Side-chain substitutions in a minibinder against an alphaproteobacterial response regulator

The surface covered by the binder lay on a response regulator transcription factor from Alphaproteobacteria and comprised a helical face and an adjoining loop. The target sequence may represent only one domain of the protein, and the binder was a 68-residue minibinder. No affinity was measured for any design, and all structures and binding outcomes described here are computed predictions.

Target sequence: MPGHHQRVLIVDDDKAVREALEFALRLQGFCVRVYSGGQELLAGGDLDTAGCVIVDDRMPDMDGLELIDQLRRRAIPVPAILMTSHVTDRLQAQAAVAGVQVVLEKPFLENALAASIQTILGAPDCLPGT

Starting binder sequence: PPSSFDEAIDYLKKNGFLEEFVRLEGNTFIAKFKNGKTYRGKMRKADDDDDDDDDNAYLEPEEEIKEN

In each round, one or two substitutions were made in the running best, and the variant was compared with it. The starting design, which could not be placed reliably on the target, served as the first running best.

Round 1 introduced Y11R into the binder's first helix, and predicted affinity decreased. The substitution replaced an aromatic ring with a flexible, positively charged side chain. Neither the parent nor the variant had a dependable binding mode, so the loss could not be traced to particular contacts. Tyr11 was retained.

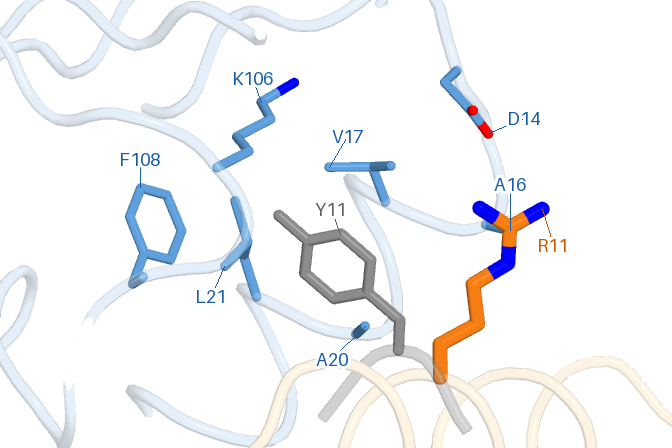
Y11R is shown near target Val17, Ala20, Leu21 and Phe108, with the old side chain in gray, the new one in orange and target residues in blue. In every panel, a dashed line is a polar contact in that particular model; a bond that most other predictions lack is treated as absent in the text.

In round 2, N15G left predicted affinity essentially unchanged. It removed an amide side chain from the same binder helix, but the position of the binder remained uncertain with either residue. The comparison therefore said little about what Asn15 might contribute in a well-defined complex, and the starting design was kept.

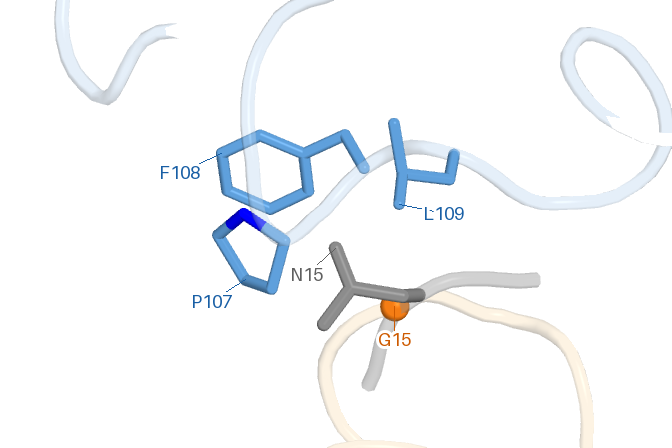
N15G is shown beside target Pro107, Phe108 and Leu109.

The G16N variant of round 3 was predicted to bind more tightly. With glycine in this binder loop there had been no reliable pose, whereas the variant settled into a defined one. The new Asn16 formed a hydrogen bond to the backbone of target Phe108 and lay against target Glu110. An amide is well suited to pairing with the exposed backbone of a loop, and this bond plausibly helped fix the binder in place. G16N was carried forward.

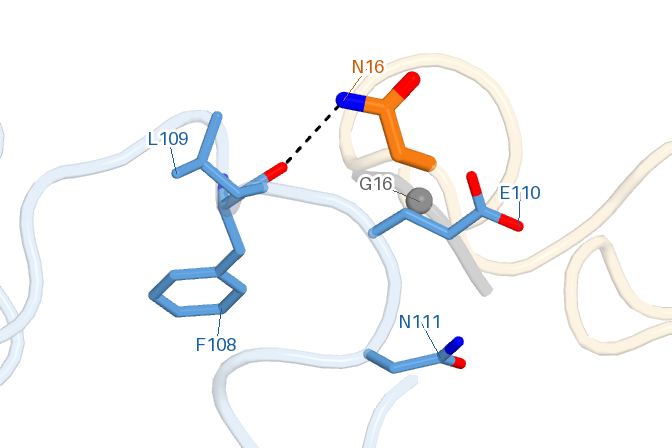
G16N is shown with the target loop from Phe108 to Asn111.

Round 4 tested N15T, and predicted affinity fell sharply. In the running best, binder Asn15 rested against target Pro107 and Phe108 and made its own hydrogen bond to the Phe108 backbone. With threonine, the complex was no longer well defined. Threonine can form hydrogen bonds, but it is shorter and branches close to the main chain, so it probably could not reproduce this geometry. Asn15 stayed.

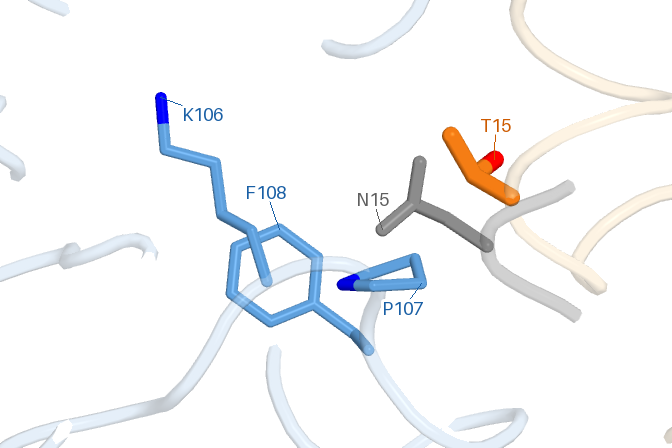
N15T is shown next to target Lys106, Pro107 and Phe108.

In round 5, the double variant L12N/N35S was predicted to bind much more weakly. Binder Leu12, in the first helix, had covered target Ala20, Phe23 and Ala24, while binder Asn35, in a loop, had only grazed target Gln28, Glu110 and Asn111. The variant lacked a reliable pose. Placing a polar amide on a nonpolar patch seemed the likelier cause, although the substitutions were not tested separately. Neither was kept.

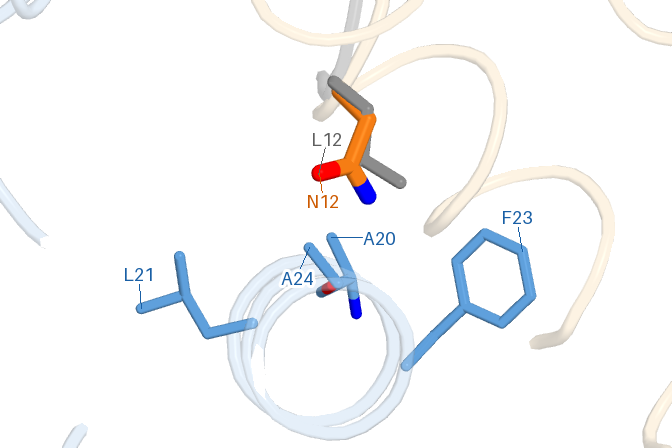
L12N is shown with target Ala20, Leu21, Phe23 and Ala24, the variant being superimposed on the earlier design's pose.

L59R, in round 6, made no appreciable difference to predicted affinity. Leu59, on the binder's fourth strand, had lain against target Phe23, and arginine made only glancing contact with that ring. Binder Phe5 gained a contact with Phe23, which may have offset the loss. The running best was unchanged.

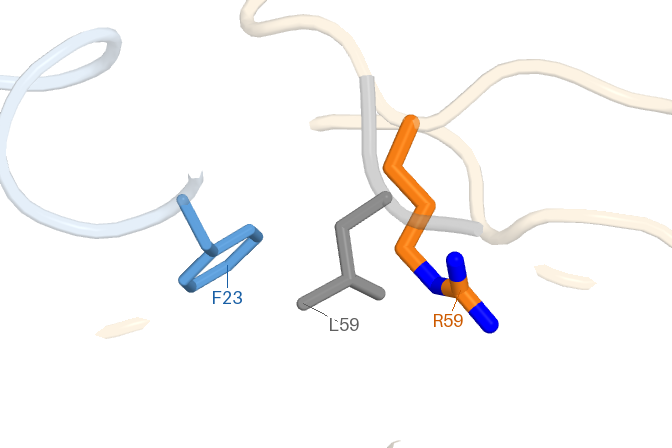
L59R is shown beside target Phe23.

Round 7 tested L59F, and the variant was predicted to bind about as tightly as the running best. Phenylalanine preserved the contact with target Phe23. Elsewhere, binder Phe5 and Ile9 also reached Phe23 and binder Tyr39 met target Gln28, while binder Phe17 lost its contact with target Ala24. The larger side chain apparently rearranged the packing without a net benefit, and Leu59 was retained.

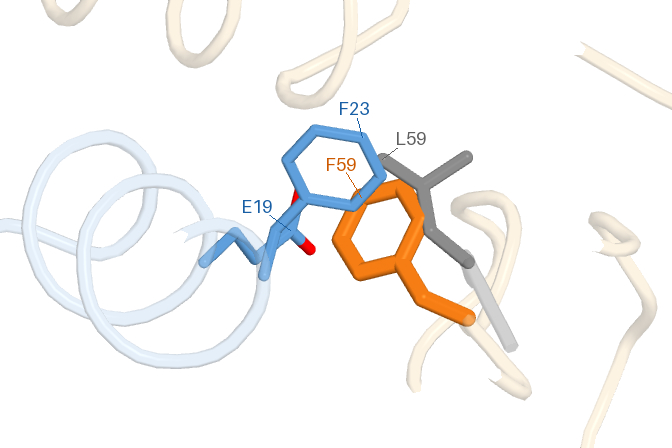
L59F is shown with target Glu19 and Phe23.

With N15D in round 8, predicted affinity decreased. The contacts of binder Asn15 with target Pro107 and Phe108 gave way to an uncertain binding mode. Aspartate has nearly the same shape as asparagine, but it is negatively charged and its side chain cannot normally donate a hydrogen bond. Together with the threonine result, this suggested that the amide itself mattered once the binder was seated against the target loop. The substitution was discarded.

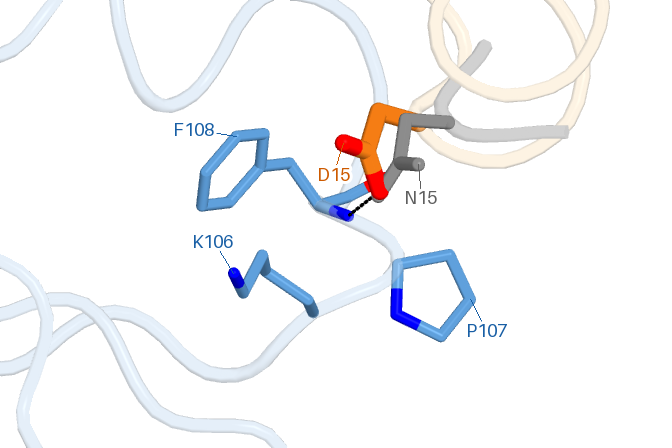
N15D is shown near target Lys106, Pro107 and Phe108.

Round 9 combined A57V/P61A, both on the binder's fourth strand, and predicted affinity increased. Val57 only brushed target Glu19, as Ala57 had done. Pro61 had rested on target Arg26 and Leu27, whereas Ala61 had no consistent contact with the target. These contacts did not explain the gain. Replacing proline restores a backbone amide hydrogen and valine is well suited to strands, so the binder's own fold may have benefited, but neither effect was isolated. Both substitutions entered the running best.

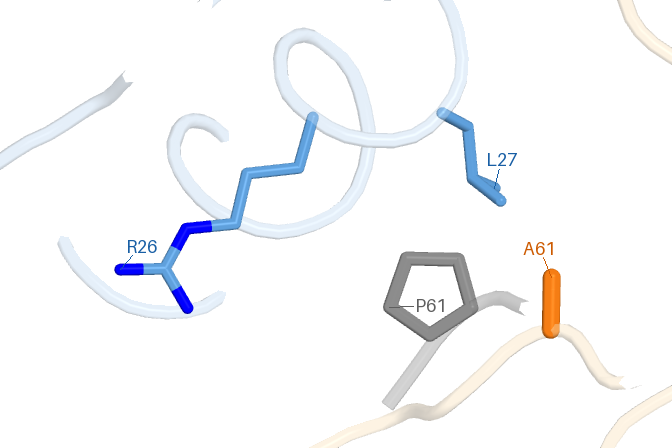
P61A is shown with target Arg26 and Leu27.

The Y11L/F33Y pair in round 10 produced a large decrease in predicted affinity. Binder Tyr11 had covered target Val17, Ala20 and Leu21, and binder Phe33, on the second strand, had lain against target Ala24 and Leu27. The variant could not be positioned with confidence. Leucine may have filled the first site less completely than a ring, or the added hydroxyl at position 33 may have been poorly tolerated among nonpolar side chains. The individual effects were unresolved, and both substitutions were dropped.

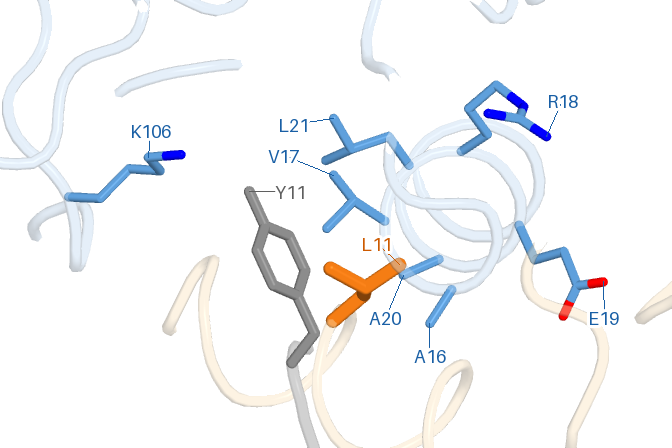
Y11L is shown near target Val17, Ala20 and Leu21, with the variant overlaid on the earlier design's pose.

In round 11, L12F was predicted to weaken binding substantially. Binder Leu12 had fitted against target Ala20 and Ala24, and with phenylalanine no dependable pose remained. Both side chains are hydrophobic, so the loss more likely reflected shape, with the rigid ring too bulky for the close approach to these alanines. Taken with round 5, the result suggested that this position needed a nonpolar side chain of moderate size. Leu12 was kept.

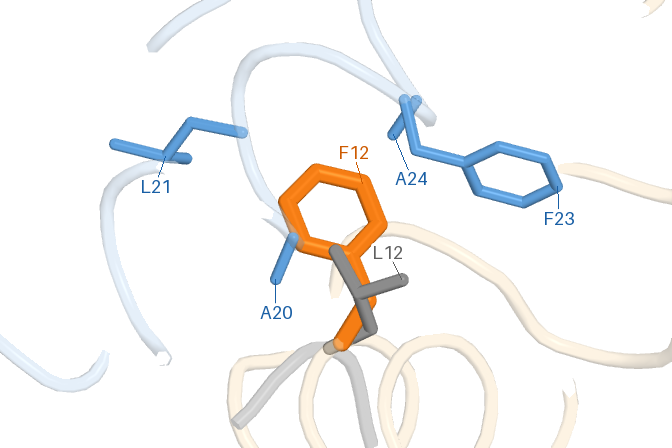
L12F is shown with target Ala20, Leu21, Phe23 and Ala24.

Round 12 introduced Y11F, which increased predicted affinity. Binder Phe11 contacted target Val17, Ala20 and Leu21, just as tyrosine had. In addition, binder Ala8 came to rest on target Ala16, and the backbone of binder Leu59 formed a hydrogen bond to target Glu19. Removing the hydroxyl probably let the ring sit more comfortably on this nonpolar patch. A preference for a hydrophobic ring was also consistent with the losses seen in the arginine and leucine variants. Y11F was adopted.

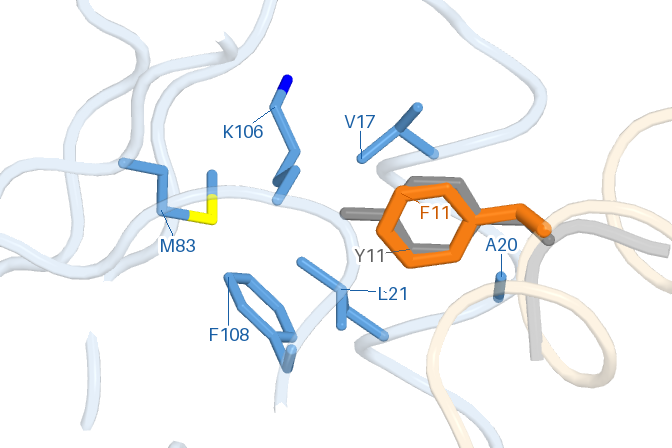
Y11F is shown among target Val17, Ala20, Leu21, Met83, Lys106 and Phe108.

The V57G variant in round 13 was predicted to bind more tightly. Binder Val57 had made only marginal contact with target Lys15 and Glu19, whereas the backbone of Gly57 formed a hydrogen bond to Lys15. Glycine permits conformations that a branched residue disfavors, and it may have allowed the main chain to approach the lysine. Gly57 replaced valine in the running best.

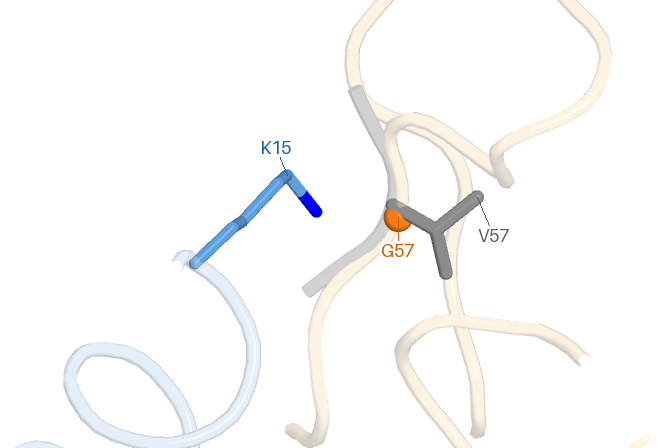
V57G is shown beside target Lys15.

Round 14 tested Y39V/L59A, and predicted affinity dropped markedly. On the binder's third strand, Val39 still touched target Leu27, as Tyr39 had. Binder Leu59 had contacted target Glu19 and Phe23 and made a backbone hydrogen bond to Glu19, but Ala59 had no persistent target contact. A new hydrogen bond from binder Ser4 to Glu19 and a contact between binder Ala61 and Phe23 evidently did not compensate. The lost contacts pointed toward position 59, although removal of the Tyr39 ring could also have contributed. The pair was not retained.

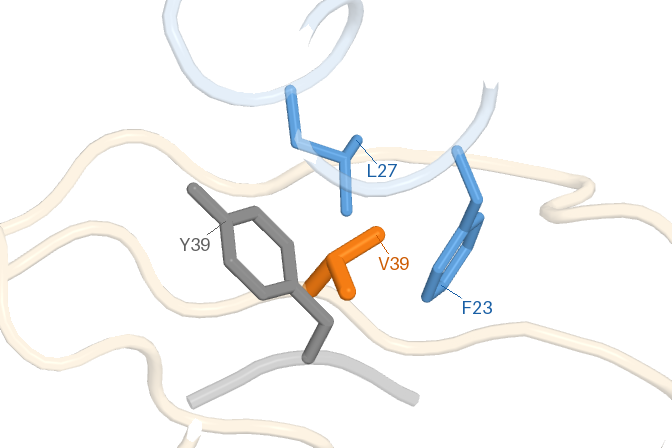
Y39V is shown with target Phe23 and Leu27.

In round 15, E7K/A8Q raised predicted affinity. Binder Glu7, in the first helix, had been close to the similarly charged target Asp14, whereas Lys7 lay against target Ala16. Binder Gln8 kept the contacts that alanine had made with target Ala16, Glu19 and Ala20. The hydrogen bond from the binder's Leu59 backbone to Glu19 was lost. Relief of charge repulsion was a plausible source of the gain, but the contribution of each substitution was not determined. Both were carried forward.

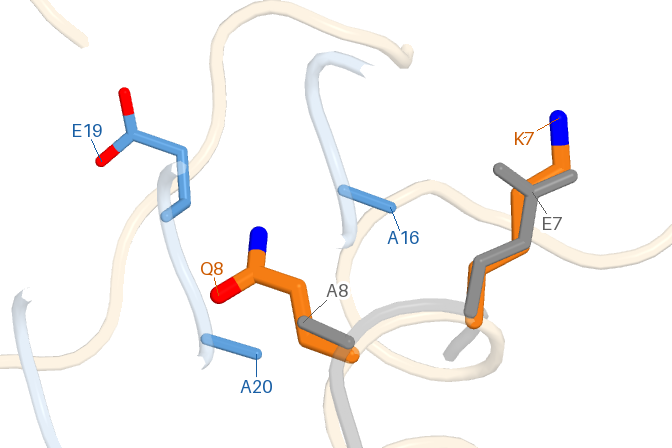
E7K/A8Q is shown with target Ala16, Glu19 and Ala20.

Round 16 introduced L59Y, and the variant was predicted to bind far more weakly. Binder Tyr59 contacted target Phe23, as leucine had, and binder Gln8 gained a hydrogen bond to target Glu19, so the contacts did not account for the loss. Phenylalanine and arginine had been tolerated here in an earlier design, which argued against size or polarity alone as the cause. Leu59 was retained.

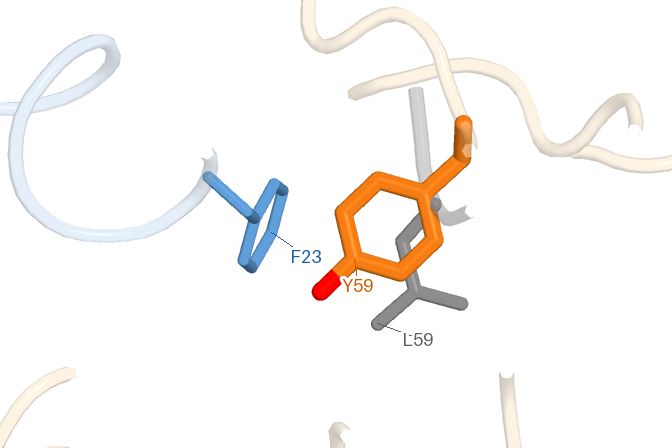
L59Y is shown beside target Phe23.

The best design overall was the variant from round 15, which differed from the start by E7K/A8Q/Y11F/G16N/A57G/P61A. It was predicted to bind far more tightly than the starting design, and its interface was modelled with confidence. In this complex, binder Ala61 contacted target Leu27, and the backbone hydrogen bond to target Lys15 came from binder Asp55 instead of Gly57.

Final binder sequence: PPSSFDKQIDFLKKNNFLEEFVRLEGNTFIAKFKNGKTYRGKMRKADDDDDDDDDNGYLEAEEEIKEN

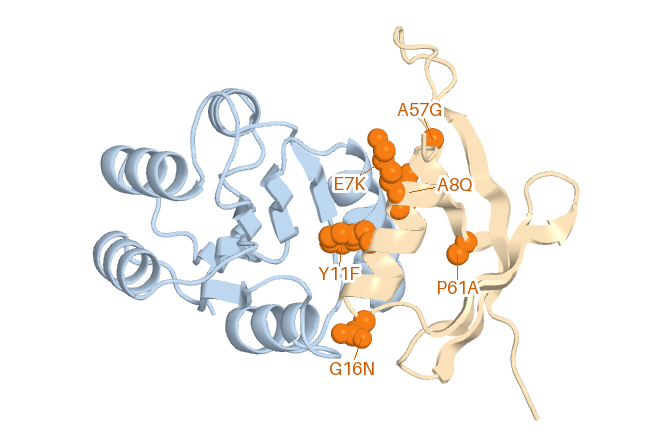
The whole final complex is shown with the target in pale blue, the binder in pale orange and the side chains that differ from the start as orange spheres.

Overall, the predictions favored a binder that covered the target's nonpolar helical face and formed hydrogen bonds to the adjoining loop. On the helix, they favored phenylalanine at binder position 11, against target Val17, Ala20 and Leu21, and leucine at position 12, against target Ala20 and Phe23. Binder Phe17 bridged helix and loop through target Leu21, Ala24, Phe108 and Leu113, while binder Phe29, Phe33, Tyr39 and Leu59 covered the area around target Phe23 and Leu27. Of this latter group, only position 59 was varied alone, and nothing tried there improved on leucine. At the loop, the predictions favored asparagine at binder positions 15 and 16, both bonded to the backbone of target Phe108.

At the edges of the site, the predictions favored glycine at binder position 57 and, as part of paired substitutions, Ala61 and the combination of Lys7 and Gln8, which removed an acidic side chain from the vicinity of target Asp14. They disfavored arginine at binder position 11, phenylalanine at 12, threonine or aspartate at 15, and tyrosine at 59. On the less direct evidence of double variants, they also argued against making position 12 polar, altering the rings at 11 and 33 together, or shortening the side chains at 39 and 59 together.